Side-chain recognition between a minibinder and a YkvP/CgeB spore protein

The starting design is a helical minibinder of 65 residues, set against a Bacillota spore protein that contains a YkvP/CgeB glycosyl transferase-like domain. Every structure and outcome described here comes from computation, with no laboratory measurement behind it.

Target sequence: MKILFTNPAPIIKYGMQPGFEKHGWQTDRLEVPEQTADGLRRKIDAFKPDYLFTDSGVAHQDIIFPILEQTAIPHIYWAIEDPVANAVMAMTWAARSVLSLTPCVEMLDNYKRNGHRAICIPFAIDPDYYYRYPVEPELAMLDAVHIGNNYNVFPERVAAYRYIIQPFIDRSANLAVYGMDWRNPSHAYTLPDRVNKGYLAHECTGPLYSSAKIVLGLHSIVDSATMQSMRTFEVLGCGGFLLTQRTKAISSMFEDHKHLVASSSYRETVELMKYYLPRDEARARIAEQGMKHVHKYHTYERRVAEILQALP

Starting binder sequence: MITLENIKKVFKKHGEDSPESKKLLEYYEDKNGKLSVEDLIKYYEENPESKKLIMYMFEEIMMEI

Computed backbone of the complex, before any changes:
Amino acid sequence: MKILFTNPAPIIKYGMQPGFEKHGWQTDRLEVPEQTADGLRRKIDAFKPDYLFTDSGVAHQDIIFPILEQTAIPHIYWAIEDPVANAVMAMTWAARSVLSLTPCVEMLDNYKRNGHRAICIPFAIDPDYYYRYPVEPELAMLDAVHIGNNYNVFPERVAAYRYIIQPFIDRSANLAVYGMDWRNPSHAYTLPDRVNKGYLAHECTGPLYSSAKIVLGLHSIVDSATMQSMRTFEVLGCGGFLLTQRTKAISSMFEDHKHLVASSSYRETVELMKYYLPRDEARARIAEQGMKHVHKYHTYERRVAEILQALP
Amino acid sequence: MITLENIKKVFKKHGEDSPESKKLLEYYEDKNGKLSVEDLIKYYEENPESKKLIMYMFEEIMMEI
Repeated sequence: MKILFTNPAPIIKYGMQPGFEKHGWQTDRLEVPEQTADGLRRKIDAFKPDYLFTDSGVAHQDIIFPILEQTAIPHIYWAIEDPVANAVMAMTWAARSVLSLTPCVEMLDNYKRNGHRAICIPFAIDPDYYYRYPVEPELAMLDAVHIGNNYNVFPERVAAYRYIIQPFIDRSANLAVYGMDWRNPSHAYTLPDRVNKGYLAHECTGPLYSSAKIVLGLHSIVDSATMQSMRTFEVLGCGGFLLTQRTKAISSMFEDHKHLVASSSYRETVELMKYYLPRDEARARIAEQGMKHVHKYHTYERRVAEILQALP
Repeated sequence: MITLENIKKVFKKHGEDSPESKKLLEYYEDKNGKLSVEDLIKYYEENPESKKLIMYMFEEIMMEI
């Protein structure tokens, strides 16, 4: 069986695509310059896929929808912006898909009500890419790291910046934050210049997760049993010690003080900082347990097994 | 909150002078620059001519990939 991915995002390149290959599927993907009508047609003609797979792309509807009608190749949509963009994005793609995948279990009823076949596929990792990297001494000096953009449209996430990130600033920890918009004055929360490190290529994230003492986790969605930042799985897969925002998904999928530590308040974050920063062995024990848990239960090989069972 | 910078980036993709773009900018201004995701979902539902523009807005504000 052959599957063509229409988008080269890291969750495809280092996730779903290797996941399908581990089940014996042949795979190909569009790179960014190939995301055109001609680029897609050339890949289809050369590769002859049995399925098309899209994980995002309002911007690509004008390219992909005509091809779906013209070729009748079955399409799979991964609605990674559920639940927020379900009505706006996911329902439009679902109407043109034989199967929809959602990381948000609570959205399954909406797919069913609208006559669409869907399953819950949480984020995960490919353990061949997300594993414990050699510790880099310069990165091991970091008390904490956060990798993520400053999303301004999620009130729970914005509130969490103030109780997850701010305590490390206030207590003068050696903190590095990578991502866009941390200096944007239109956003509700901004960082001092000294901690804002700017853009980081995805290929550089593993060494940071494996080396920094504490990795900080933020979530836009707090009330789903399954929807959470994909970086939760990536950090744990690289053997990082994760201090994360406490959400329903974190509590349902992981054990506090076993796989990670979670916080709901500024005071709780300060208490966790004070306890864990000086305790290398405690952090290493939790990080090891979290890594083993993700490598066993939260891999794209396992997610693809569920996808293959649900295909019509 | 959705920012004016978010809106302007999307207008470059959709068309800065289109009736849909002008209407969305007026909505943003009517909200005194306090446009929430919930406001945008309501706008999407109430303005069928703007559906593609609003889909670009969701792509811009949610950029996880």

The binder's fourth helix lies across a helical, largely nonpolar part of the target. Binder M55 and Y56 rest on target V58, binder M55 and F58 on target V88, and binder M62 on target E81, V84, A85 and F154. Binder K52 forms a salt bridge with target D62. From the third helix, binder Y44 reaches target V88, while V37 joins I61 of the fourth helix against target V153. The binder's ends meet target loops: M1 hydrogen-bonds to N152, T3 touches S186, E5 hydrogen-bonds to N184 near the like-charged D181, and E64 lies against Y151.

Each candidate is made from, and compared with, the current lead, which at first is the starting design. All substitutions are in the binder.

1. I2V leaves predicted binding unchanged. Binder I2, in the N-terminal loop, only grazes target V153, and valine does the same with one carbon fewer. The missing carbon apparently contributes little, and the lead keeps isoleucine.

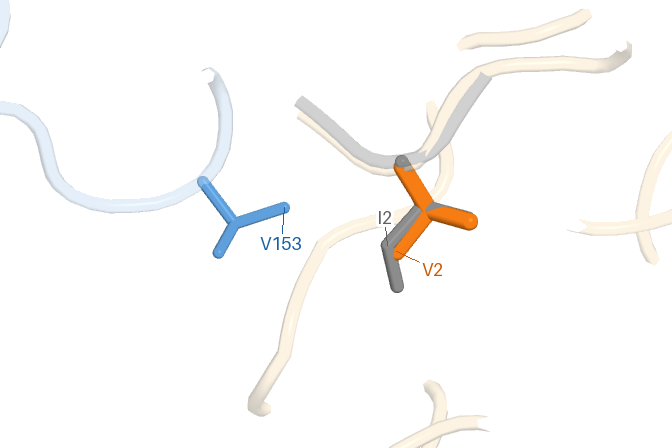
Binder substitution I2V beside target V153, with the old side chain in gray, the new one in orange and target residues in blue. Throughout, dashed lines are the polar contacts of just the one model drawn; the text counts only contacts that most of the models share.

2. I41H is predicted to be harmless, though no help. In the third helix, isoleucine makes marginal contact with target V84, whereas histidine hydrogen-bonds to that residue's backbone. The new bond may only repay the cost of taking a polar ring out of water. The substitution is not kept.

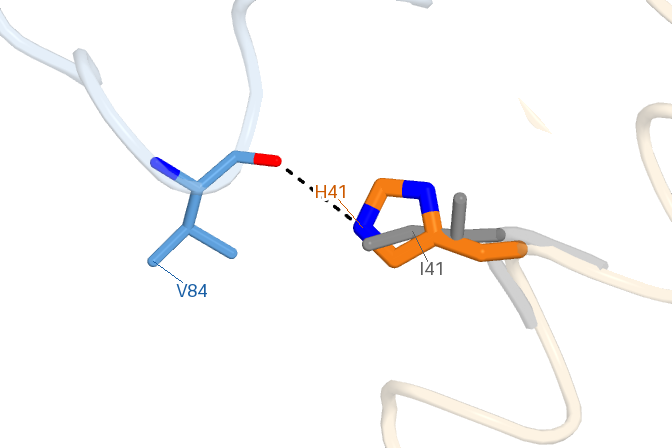
Binder substitution I41H near target V84.

3. M55Y+F58Y is predicted to diminish binding. In the lead, these fourth-helix residues both lie on target V88, and M55 also covers target V58 and Q61. The candidate cannot be placed with confidence, so its contacts are unknown. A hydroxyl forced against nonpolar surface is one possible cause, but either tyrosine could be responsible. Both are discarded.

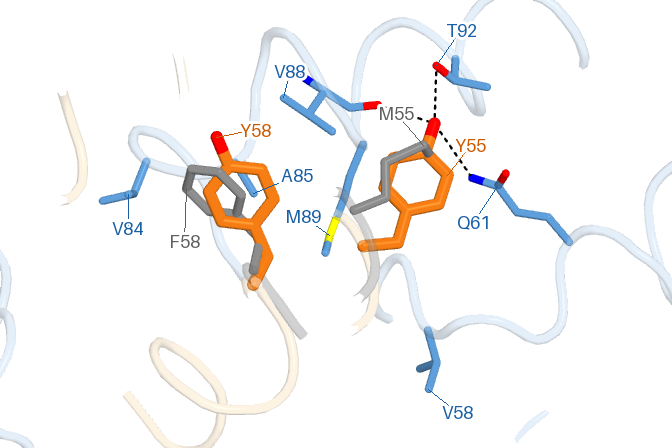
Binder substitutions M55Y+F58Y with target V58, Q61, V84, A85, V88, M89 and T92.

4. With Y56N+E59D, predicted binding is reduced. Binder Y56 ordinarily covers target V58 and A59, which E59 brushes from the next helical turn. The model finds no reliable arrangement for the altered complex. Both replacements are shorter and less suited to a helix, so lost nonpolar cover or a less stable fourth helix could account for the result. The lead stays as it is.

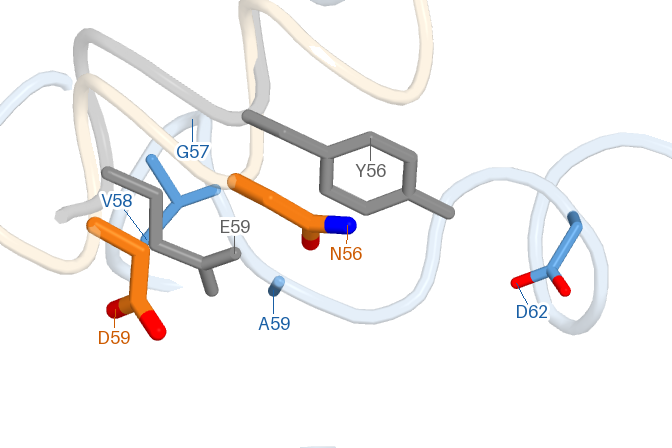
Binder substitutions Y56N+E59D with target G57, V58, A59 and D62.

5. F58E makes the binder less likely to bind, by the model. The phenyl ring that lies on target V88 gives way to a carboxylate, and the binder's position becomes uncertain. This single substitution shows that the position matters. The likely reason is that a charged group neither replaces the ring's packing nor finds a partner on this hydrophobic patch. F58 is retained.

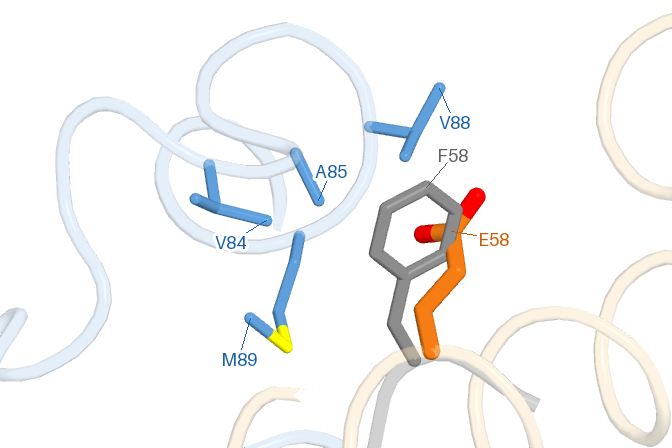
Binder substitution F58E facing target V84, A85, V88 and M89.

6. F58H+E59L is predicted to be harmful. It alters the ring on target V88 and the light contact with target V58 and A59, and it yields no dependable model of the complex. Leucine's share cannot be separated from histidine's, and neither is kept. Still, tyrosine, glutamate and histidine are all more polar than phenylalanine, and each accompanies a decline, which suggests that binder position 58 needs a nonpolar side chain.

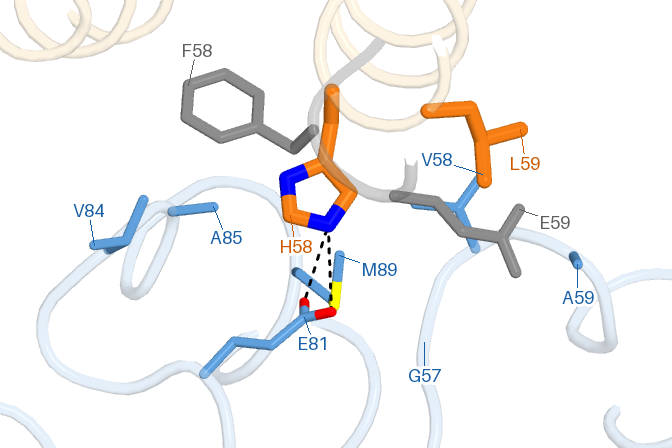
Binder substitutions F58H+E59L with target G57, V58, A59, E81, V84, A85 and M89.

7. After M55W, predicted binding is essentially the same. Tryptophan keeps methionine's contacts with target V58 and Q61 but trades V88 for A59. Elsewhere, binder I41 settles on target V88, binder F58 reaches target M89, and binder K9 pairs with target D181. These additions bring no net gain, so the lead retains methionine. Room for so large a ring at position 55 also makes F58Y the likelier cause of the decline in candidate 3.

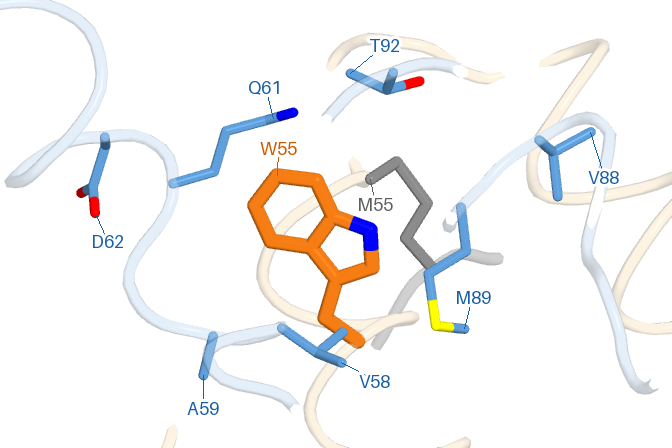
Binder substitution M55W with target V58, A59, Q61, D62, V88, M89 and T92.

8. Y44H+E64D has no clear effect on predicted binding. Histidine rests on target V88 just as tyrosine does. In the binder's tail, aspartate maintains contact with target Y151 and adds a hydrogen bond involving the backbone, while binder Y56 slips off target A59. Both positions seem tolerant, although opposing effects could cancel. The pair is not adopted.

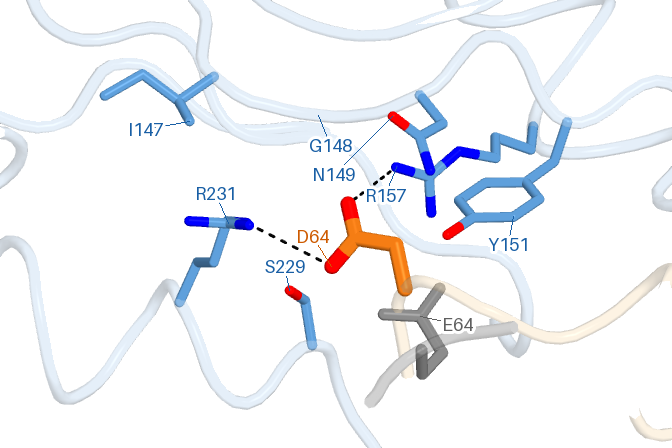
Binder substitution E64D with target I147, G148, N149, Y151, R157, S229 and R231.

9. E64N is neutral for predicted binding. Glutamate's packing against target Y151 is replaced by a backbone hydrogen bond to the same residue. Taken with the previous candidate, this implies that neither the length nor the charge of this side chain is critical. The lead is still the starting design.

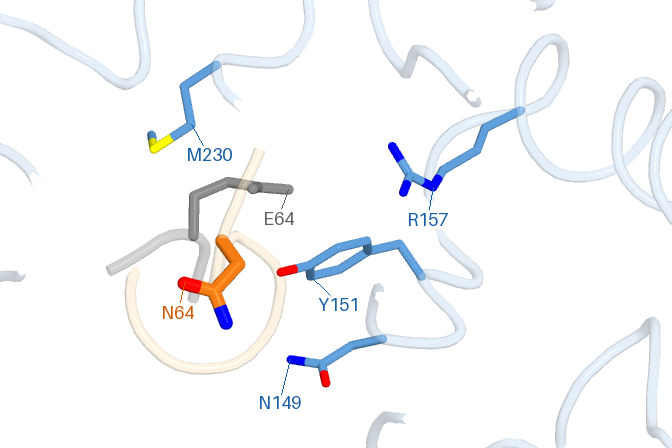
Binder substitution E64N with target N149, Y151, R157 and M230.

10. M55Q is predicted to boost binding. Glutamine preserves methionine's packing on target V58 and V88 and adds a hydrogen bond to the backbone of V88. Its packing on target Q61 lapses, as does that of binder Y56 on target A59. Glutamine is close to methionine in length, and the advantage plausibly comes from covering both valines while supplying an amide that reaches the target's main chain. This candidate becomes the current lead.

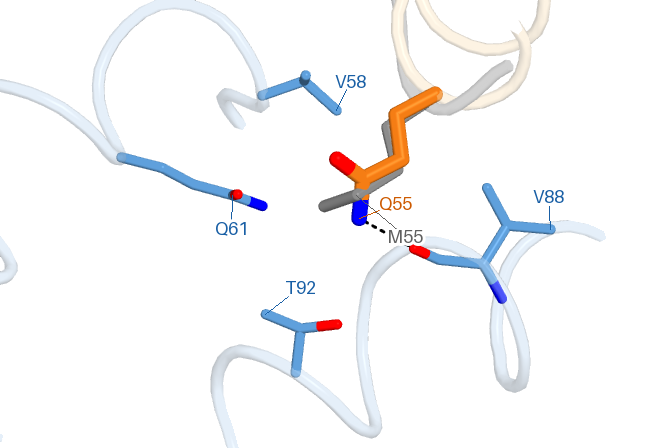
Binder substitution M55Q with target V58, Q61, V88 and T92.

11. With K52R+I65M, predicted binding is improved. Arginine keeps lysine's salt bridge to target D62, and it also hydrogen-bonds to the backbone of target V58 and lies against Q61. At the C-terminus, isoleucine sits on target G148 and R231 in the lead, whereas methionine only skims target I80, Y151 and M227. The contacts point toward arginine, whose broad guanidinium group can serve several partners, but the two effects are not isolated. Both substitutions are carried forward.

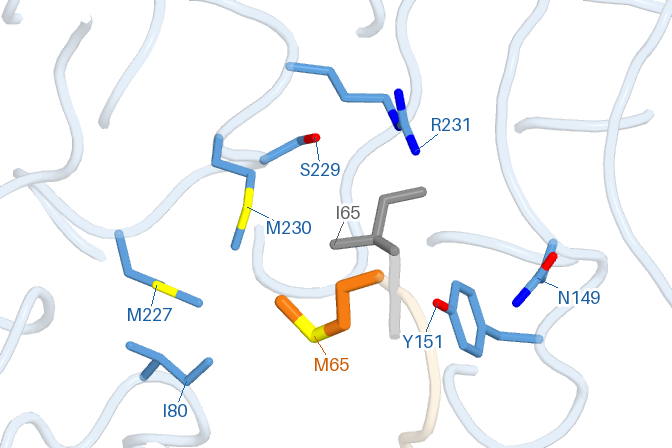
Binder substitution I65M with target I80, N149, Y151, M227, S229, M230 and R231.

12. E5Q+M63K makes the design more likely to bind, according to the model. In the first helix, glutamine retains glutamate's hydrogen bond to target N184. In the tail, lysine retains methionine's backbone hydrogen bonds to target N149 and Y151. These unaltered contacts do not explain the gain. Removing a negative charge near target D181 may help, as may a more positive binder overall, but neither substitution can be credited alone. Both enter the lead.

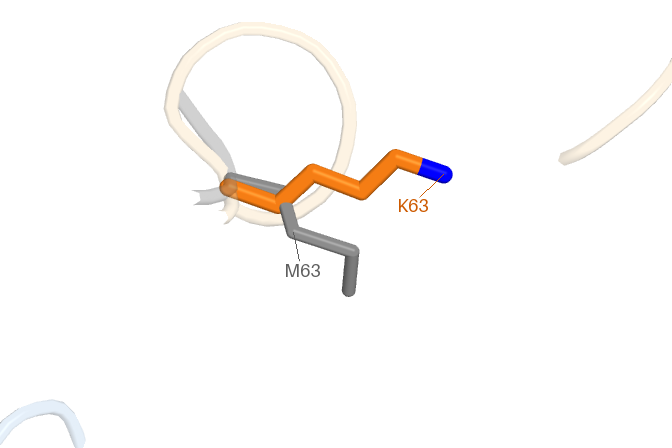
Binder substitution M63K, with no target residue near enough to be drawn.

13. V37P is predicted to be helpful. Proline, in the third helix, contacts target V153 as valine does, and the differences appear elsewhere. Binder I41 now meets target A87, and binder K51 hydrogen-bonds to target T92. Binder R52 packs against target V58, giving up its hydrogen bond to that backbone and its contact with target Q61. Proline is often well accommodated at the start of a helix, as here, and its rigidity may adjust how the binder is seated. P37 joins the lead.

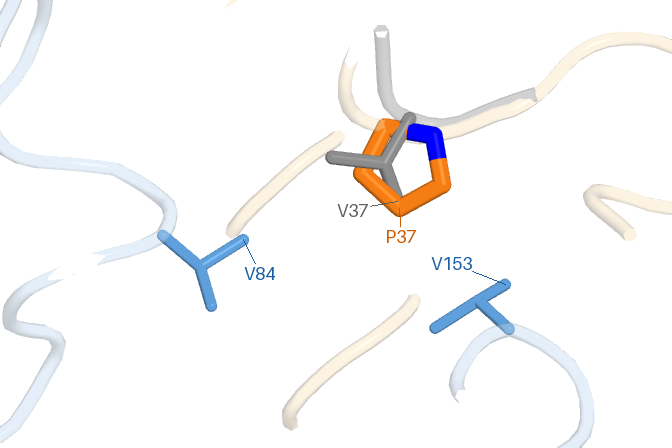
Binder substitution V37P near target V84 and V153.

14. P37M+M65Y is predicted to diminish binding. Methionine 37 extends proline's contact with target V153 to V84 and F154. Binder M65 by now lies among target I147, G148, Y178, G179 and Y199; tyrosine exchanges G148 for N149 and L200, hydrogen-bonding to the latter's backbone. Meanwhile the I41 and K51 contacts that arrive with proline disappear, binder R52 reverts to its earlier arrangement, and binder E59 bonds to the backbone of target A59. The reversal suggests that losing proline undoes a favorable seating, although tyrosine may also contribute. Neither substitution is kept.

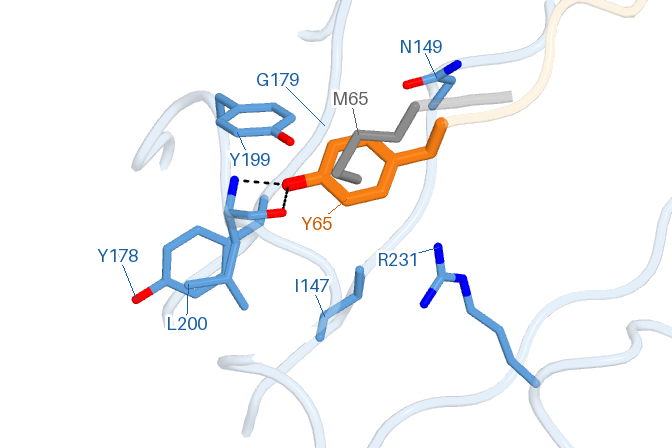
Binder substitution M65Y with target I147, N149, Y178, G179, Y199, L200 and R231.

The best design is candidate 13, which carries E5Q+V37P+K52R+M55Q+M63K+I65M. Its predicted binding is far better than that of the starting design, and its interface is modelled with confidence.

Final binder sequence: MITLQNIKKVFKKHGEDSPESKKLLEYYEDKNGKLSPEDLIKYYEENPESKRLIQYMFEEIMKEM

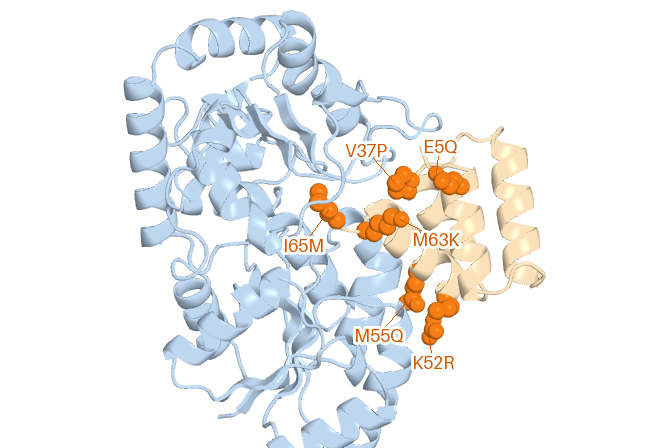
The final complex, with the target in pale blue, the binder in pale orange and side chains that differ from the start as orange spheres.

For this target, the predictions favor a nonpolar core bordered by well-placed hydrogen bonds. In the final model, binder F58 covers target V84, A85 and V88, supported by M62, I54 and Y44, while binder Y56 rests on target V58. At position 55, glutamine is preferred to methionine or tryptophan, probably because it combines packing with bonds to target Q61 and the V88 backbone. At position 37, proline is favored against target V153.

Around that core, the favored design has arginine at 52 opposite target D62, neutral glutamine at 5 beside target N184, lysine at 63, and methionine at 65 near target Y178 and Y199, although these preferences come from paired substitutions. Binder positions 2, 41, 44 and 64 appear tolerant of the replacements tried. The predictions argue against charge or added polarity at binder position 58, against short polar residues at 56 and 59 together, and against the bulkier pair M37 and Y65. Extra contacts alone do not reliably improve predicted binding.